The target is a DUF1428 domain-containing protein from Rhodobacterales bacteria. The site spans a helix, a long loop and a strand, mixing exposed aromatic side chains with charged ones.

Target sequence: MDFIDCMLAPVDATRLDAYKDFAAKVDAAFIKHGALEVVDCLAEDVPDGEVTSLPKAVALKEGEVVGFAWIRWPSREVRDAAYEKVFSEDPSLNEFPFDGKRMIFGGFTPIVDLMAN

The starting design is a helical minibinder of 92 residues: GLTEEELEKIDWKELIKIAKKIVKDLFKEVEKLKKKDAGEDKTDQYYYQLMYDLFFERMEKEFKKNPKFKKFKNATDGLFVWLFMLEYSKRQ

Modelled complex:
């Protein structure tokens, strides 16, 4: 059963190139270690919300944008092994170009999984 | 964060062992807190964030006090995020 990771981070709008470079490295490493798909995004049309919102979830500050990523894994086991490998193989990935304390993440089981074509 | 030379010198087995113990302890502490907080308007997200914050605090203390790690003073956000993600995922 496929397994989905979701990640949100607050990204300083003056550091988008650094974020893109970091994302390219870590996402390539996830693919190398068994991820089926990885998509990494920066906010373009994200509401501020009243009760809650994506900005509120990461305690977004003035001058920041929400980064959003998701990863499709073929299994929970492949995903767990990959995190260990990615973490240990490229030391540069342990330095984030964003505030890691405000990053949030979670793992999800697909309950509906449709693809066009 | 840590230099490439520093990352090569870290006792990764011991570091992962410490992170694993901290996460194990935090699950126990949060379960006790959930029982104590019964009837309060606190969500699972609240307890997750508490675990995340406490994990960072305890890892920072290890890097300040533990002779094996106190020389690695630049090990902060990214390293601790990776260690938490690794060990939290294993506990579920």
């Amino acid at each position: 059963m496929d397994f989905i990771d979701c990640m949100l981070a607050p990204v300083d709008a003056t550091r988008l190139d650094a974020y893109k470079d970091f994302a390219a490295k870590v996402d390539a490493a996830f693919i190398k270690h068994g991820a089926l798909e990885v998509v990494d995004c920066l906010a373009e049309d994200v509401p501020d919300g009243e009760v809650t919102s994506l900005p509120k979830a990461v305690a977004l500050k003035e001058g920041e944008v929400v980064g959003f990523a998701w990863i499709r894994w073929p299994s929970r086991e492949v995903r767990d092994a990959a995190y260990e490998k990615v973490f240990s193989e490229d030391p540069s990935l342990n330095e984030f170009p964003f505030d890691g304390k405000r990053m949030i993440f979670g793992g999800f089981t697909p309950i509906v999984d449709l693809m066009a074509n | 964060g840590l230099t490439e030379e520093e990352l090569e010198k870290i006792d990764w087995k011991e570091l992962i062992k410490i992170a694993k113990k901290i996460v194990k302890d935090l699950f126990k502490e949060v379960e006790k807190l959930k029982k104590k907080d019964a009837g309060e308007d606190k969500t699972d997200q609240y307890y997750y964030q508490l675990m995340y914050d406490l994990f960072f605090e305890r890892m920072e203390k290890e890097f300040k006090k533990n002779p094996k790690f106190k020389k690695f003073k630049n090990a902060t956000d990214g390293l601790f995020v990776w260690l938490f993600m690794l060990e939290y995922s294993k506990r579920q």

Its third helix supplies most of the interface, lying against target Phe87, Phe96 and Phe105. Each candidate alters the best design so far, called the parent. All structures and outcomes here are computed predictions, untested by experiment.

## Candidate 1: positions 48, 79 and 84

The binder changes are tyrosine 48 to lysine, leucine 79 to lysine and phenylalanine 84 to leucine. Tyr48, in the second helix, grazes target Phe105. In the third, Phe84 rests on that same ring, while Leu79 meets target Phe87 and shares a backbone hydrogen bond with Asn94.

Predicted affinity is lower, and the parent stays. No reliable pose emerges. Lost hydrophobic contact is a plausible cause, though no single change can be blamed.

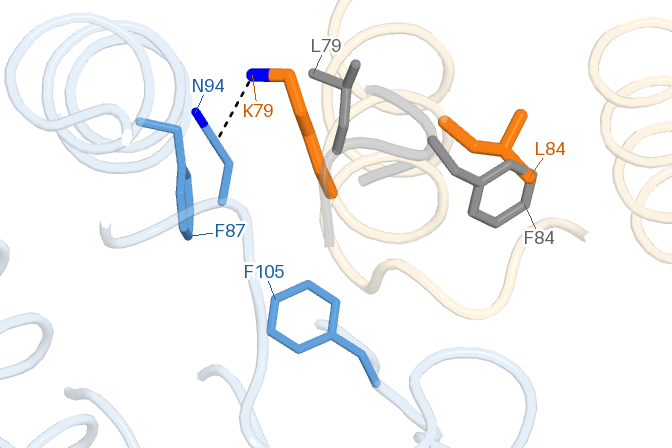
Leucine 79 to lysine and phenylalanine 84 to leucine, with old side chains gray, new ones orange, and target Phe87, Asn94 and Phe105 blue. In every panel, a dashed line is a polar contact in that particular model; the text follows the consensus of the predictions, so the two can differ.

## Candidate 2: positions 7, 86 and 92

This candidate combines leucine 7 to tryptophan, leucine 86 to lysine and glutamine 92 to aspartate. Leu7, in the first helix, touches target Pro91 and Asn94. Leu86, in the third, lies against Glu84, and the terminal Gln92 brushes Arg76.

Predicted binding is much stronger, and all three changes carry forward. Lys86 forms a salt bridge with target Glu84, while Trp7 and Asp92 make no lasting contact. The binder shifts, moving its Trp12 from target Phe87 to Ser88, Pro91 and Asn94. Giving the glutamate a positive partner probably helps, but that effect is not isolated.

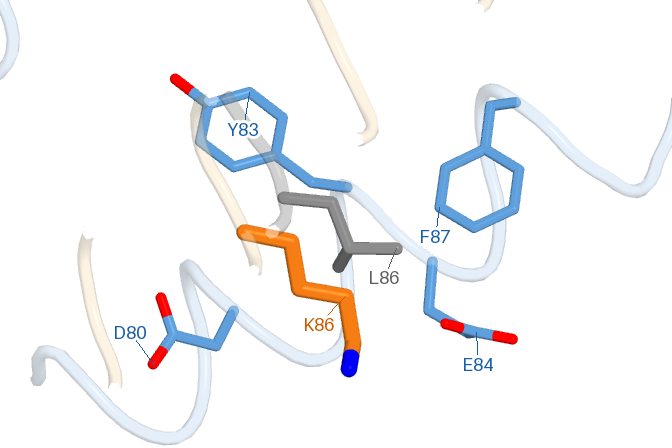
Leucine 86 to lysine, beside target Asp80, Tyr83, Glu84 and Phe87.

## Candidate 3: position 75

Changing alanine 75 to glycine removes a methyl group early in the third helix, where the binder touches target Asn94.

This is expected to be a far weaker binder and is dropped. The contact disappears, the pose moves, and binder Trp12 loses its new partners. Glycine may both leave a gap and loosen the helix.

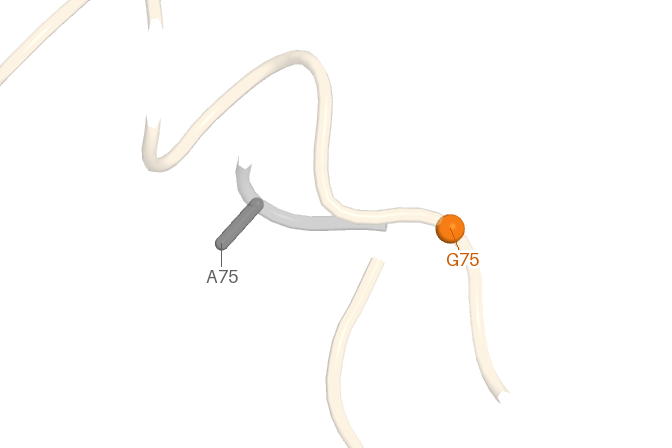
Alanine 75 to glycine, with the old binder overlaid on the new pose and no target residue near enough to draw.

## Candidate 4: position 74

Next door, the change is asparagine 74 to leucine, at a residue resting on target Glu95.

Predicted affinity is about the same, so Asn74 stays. Leucine touches Glu95 too, suggesting that this contact does not need an amide.

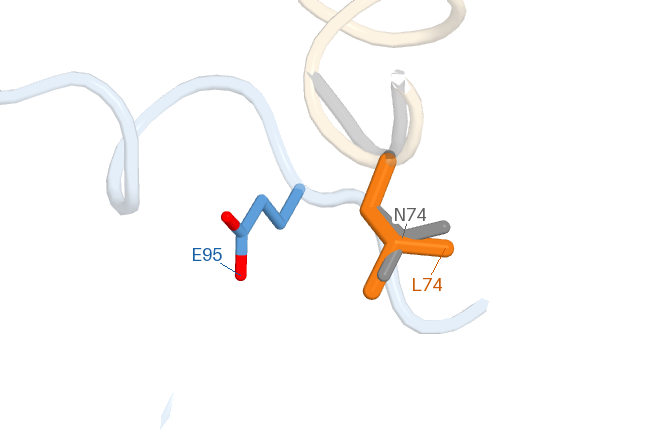
Asparagine 74 to leucine, beside target Glu95.

## Candidate 5: positions 48, 83 and 85

The changes are tyrosine 48 to leucine, leucine 83 to glutamate and methionine 85 to lysine. In this parent, Tyr48 hydrogen-bonds to the backbone of target Gly100 and lies against Lys101 and Phe105. Leu83 covers target Phe87, and Met85 touches Met7, Tyr83 and Phe105.

Predicted binding is much weaker, with no dependable pose, and the parent stands. Placing charges against hydrophobic surface may be costly, as may losing the tyrosine.

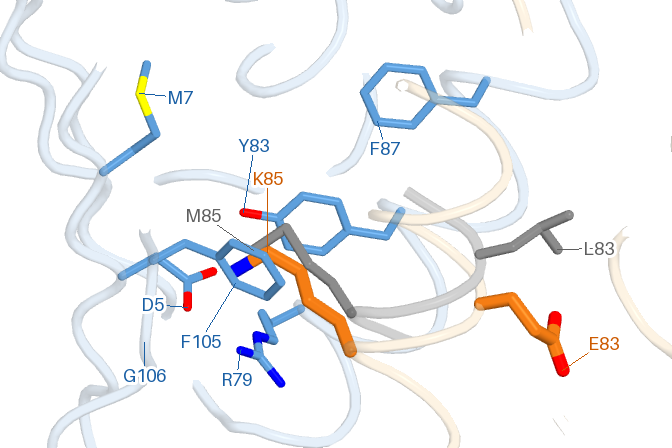
Methionine 85 to lysine and leucine 83 to glutamate, near target Met7, Tyr83, Phe87 and Phe105.

## Candidate 6: position 78

Glycine 78 to tyrosine adds a ring where the third helix makes a backbone hydrogen bond with target Asn94.

The change is predicted to impair binding severely and is not kept. Tyrosine reaches target Phe87, Leu93, Asn94 and Phe96, but binder Lys20 and Leu79 lose touch with Phe87. Despite its new contacts, the ring probably crowds a close approach that suits glycine.

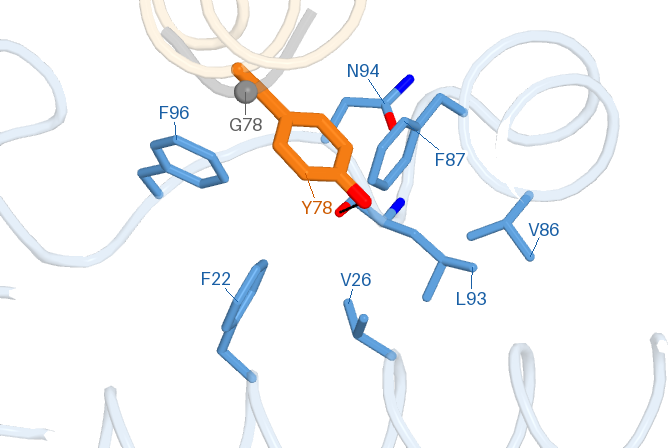
Glycine 78 to tyrosine, among target residues including Phe87, Leu93, Asn94 and Phe96.

## Candidate 7: position 49

In the second helix, glutamine 49 to isoleucine replaces a residue that touches target Lys101 and hydrogen-bonds to its backbone.

Predicted binding is essentially unchanged, and Gln49 remains. Isoleucine keeps the contact without the hydrogen bond, so that bond seems to add little.

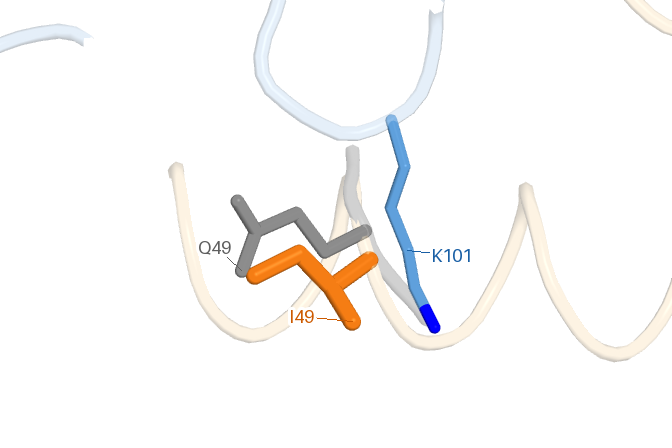
Glutamine 49 to isoleucine, beside target Lys101.

## Candidate 8: position 48

Tyrosine 48 to leucine now appears alone, replacing the side chain that bonds to target Gly100 and leans on Lys101 and Phe105.

Predicted affinity is lower, so tyrosine stays. Leucine finds no steady partner, probably because it lacks both the reach and the hydroxyl. The drop is smaller than in candidate 5, suggesting that the charged replacements there add harm.

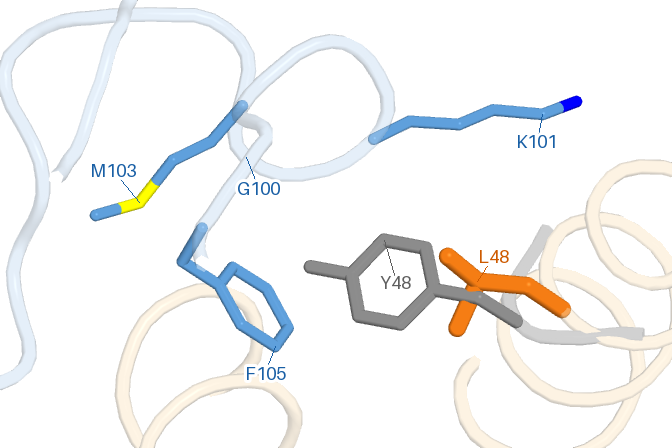
Tyrosine 48 to leucine, near target Gly100, Lys101, Met103 and Phe105.

## Candidate 9: position 89

Serine 89 to alanine removes a hydroxyl near the end of the third helix. The serine hydrogen-bonds with target Arg76, Arg79 and Asp80.

A much weaker binder is expected, and the change is discarded. There is no trustworthy pose to inspect, but the hydroxyl may help fasten this end of the helix to the charged patch.

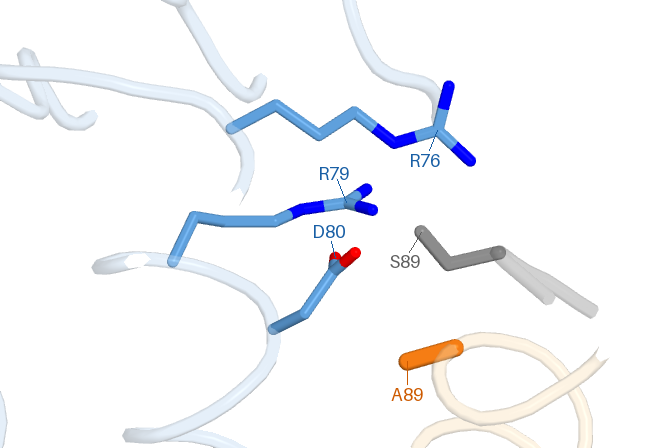
Serine 89 to alanine, beside target Arg76, Arg79 and Asp80.

## Candidate 10: positions 77, 79 and 85

The third helix takes aspartate 77 to glutamate, leucine 79 to arginine and methionine 85 to phenylalanine. Asp77 touches target Phe96 and bonds to the Gly100 backbone, near the like-charged Asp99. Leu79 meets target Phe87 and Asn94, and Met85 meets Met7, Tyr83 and Phe105.

Predicted affinity is far lower, leaving the parent in place. No convincing pose forms. Bulkier side chains may disturb the fit, though their effects cannot be separated.

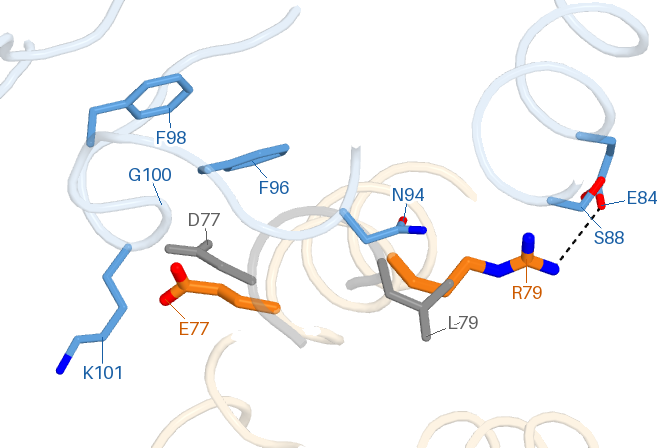
Aspartate 77 to glutamate and leucine 79 to arginine, near target Ser88, Asn94, Phe96 and Gly100.

## Candidate 11: positions 52, 79 and 86

Here tyrosine 52 to methionine joins leucine 79 to phenylalanine and lysine 86 to isoleucine. Tyr52 lies on target Gly100 and Lys101, Leu79 touches Phe87 and Asn94, and Lys86 pairs with Glu84.

Together they are predicted to impair binding greatly, and none is kept. In a shifted pose, Met52 only skims target Lys101, Phe79 retains leucine's partners, and Ile86 touches Tyr83, Glu84 and Phe87. Losing the salt bridge is one likely cost, consistent with candidate 2, but the other changes may matter too.

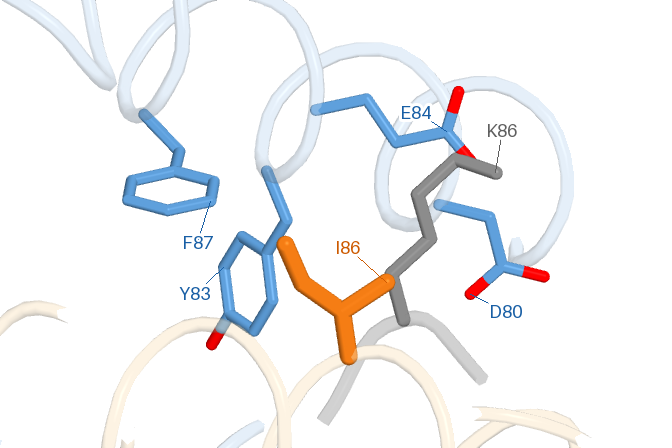
Lysine 86 to isoleucine, beside target Asp80, Tyr83, Glu84 and Phe87.

## Candidate 12: position 85

Methionine 85 to arginine puts a positive charge where the binder touches target Met7, Tyr83 and Phe105.

Predicted affinity is higher, and this becomes the parent. Arg85 still lies against both rings, and adds a salt bridge to target Asp5 and a hydrogen bond to Tyr83. Its long stem seems to stand in for methionine while its tip finds polar partners, apparently outweighing repulsion from target Arg79. Lysine, tried in candidate 5, is shorter and has a smaller polar tip, but its own effect there is unknown.

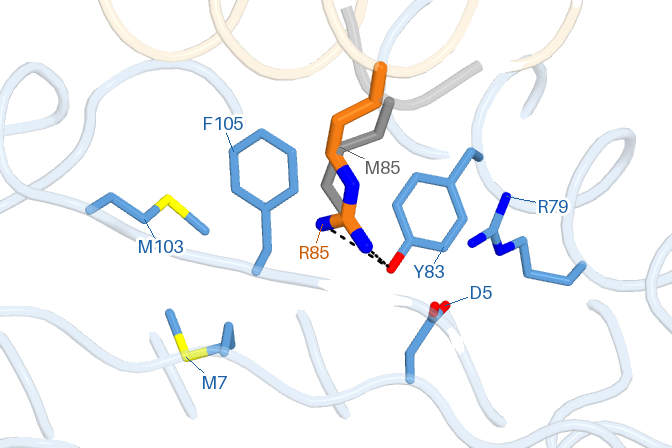
Methionine 85 to arginine, among target Asp5, Met7, Arg79, Tyr83 and Phe105.

## Candidate 13: position 85

Arginine 85 to phenylalanine places a ring beside target Tyr83 and Phe105, replacing the side chain paired with Asp5.

Predicted binding is far weaker, with no reliable pose, so Arg85 stays. Phenylalanine cannot make arginine's polar bonds, and its rigid ring may fit poorly where flexible methionine and arginine are accommodated.

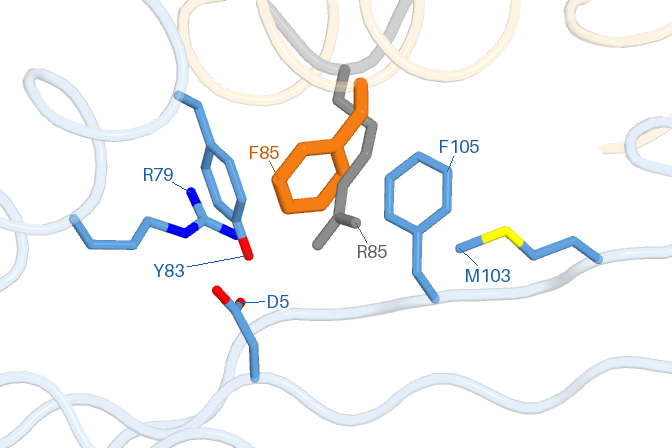
Arginine 85 to phenylalanine, among target Asp5, Arg79, Tyr83 and Phe105.

## Candidate 14: position 53

Aspartate 53 to glutamate lengthens a second-helix side chain that forms a salt bridge with target Lys101.

Predicted affinity holds roughly level, and the parent is retained. Glutamate keeps the bridge and also rests against the lysine, whose flexibility probably accommodates either length.

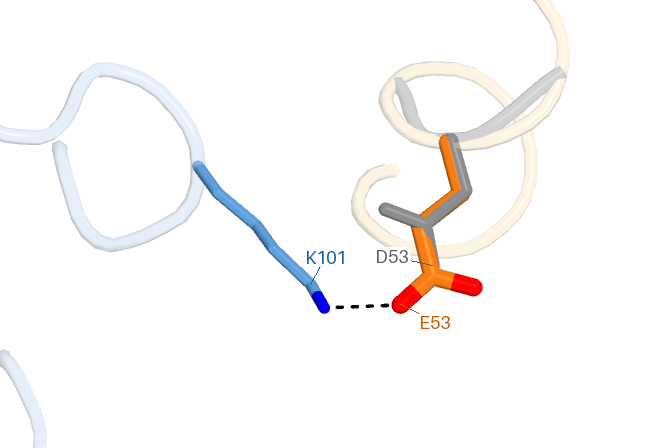
Aspartate 53 to glutamate, beside target Lys101.

## Candidate 15: position 74

Asparagine 74 to glutamine extends the binder side chain touching target Glu95.

The candidate is expected to bind about as well as the parent, which stays. Glutamine makes the same contact, as leucine does, pointing to a tolerant position.

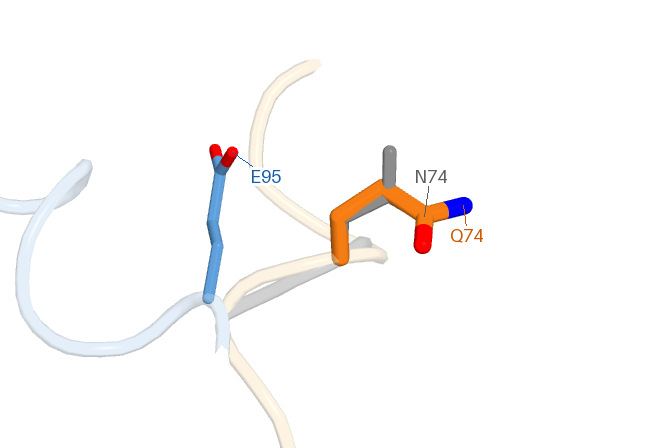
Asparagine 74 to glutamine, beside target Glu95.

## Candidate 16: position 72

Phenylalanine 72 to tyrosine adds a hydroxyl to a binder loop residue lying on target Pro91.

Predicted binding is much the same, and Phe72 remains. The ring still meets the proline, and the hydroxyl appears to add nothing.

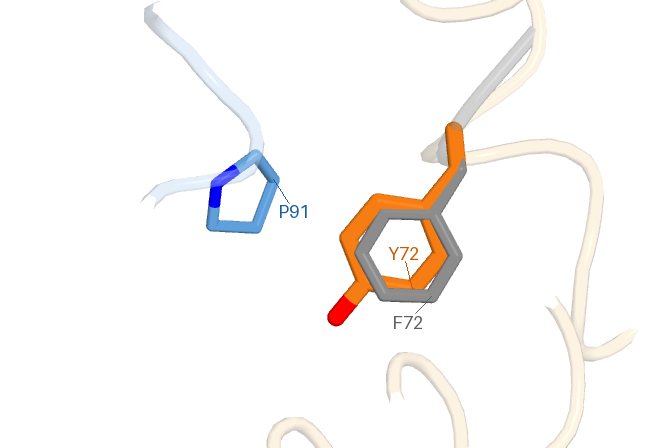
Phenylalanine 72 to tyrosine, beside target Pro91.

## What the predictions favor

The best design is candidate 12, predicted to bind far more strongly than the start. It carries leucine 7 to tryptophan, methionine 85 to arginine, leucine 86 to lysine and glutamine 92 to aspartate.

Final sequence: GLTEEEWEKIDWKELIKIAKKIVKDLFKEVEKLKKKDAGEDKTDQYYYQLMYDLFFERMEKEFKKNPKFKKFKNATDGLFVWLFRKEYSKRD

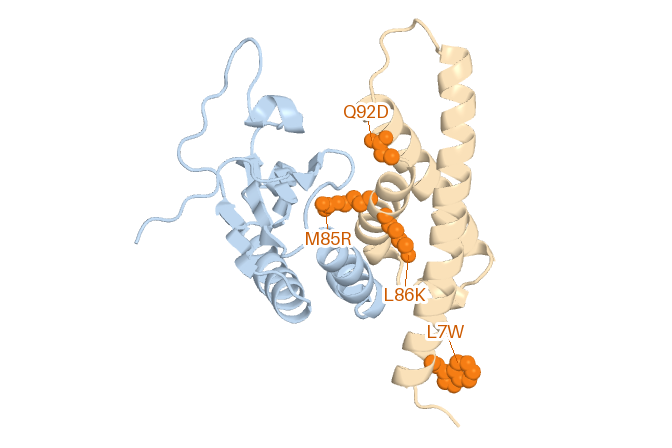
The final complex, with the target pale blue, the binder pale orange and side chains that differ from the start as orange spheres.

The predictions favor a hydrophobic third helix bordered by matched charges. Binder Val81, Trp82 and Phe84 cover the target's aromatic surface, although none is varied alone. Position 85 does best with arginine, which reaches target Asp5 and Tyr83. Lysine at 86 complements target Glu84, with support only from combined changes. From the second helix, tyrosine at 48 is favored for reaching target Gly100 and Phe105.

Small residues matter too: the predictions favor keeping binder Ala75, Gly78 and Ser89, although the serine shows no steady contact in the final model. Positions 49, 53, 72 and 74 tolerate the replacements tried without gain. The changes to avoid, by these predictions, are glycine at 75, a bulky ring at 78 or 85, a shorter aliphatic side chain at 48, and loss of the hydroxyl at 89.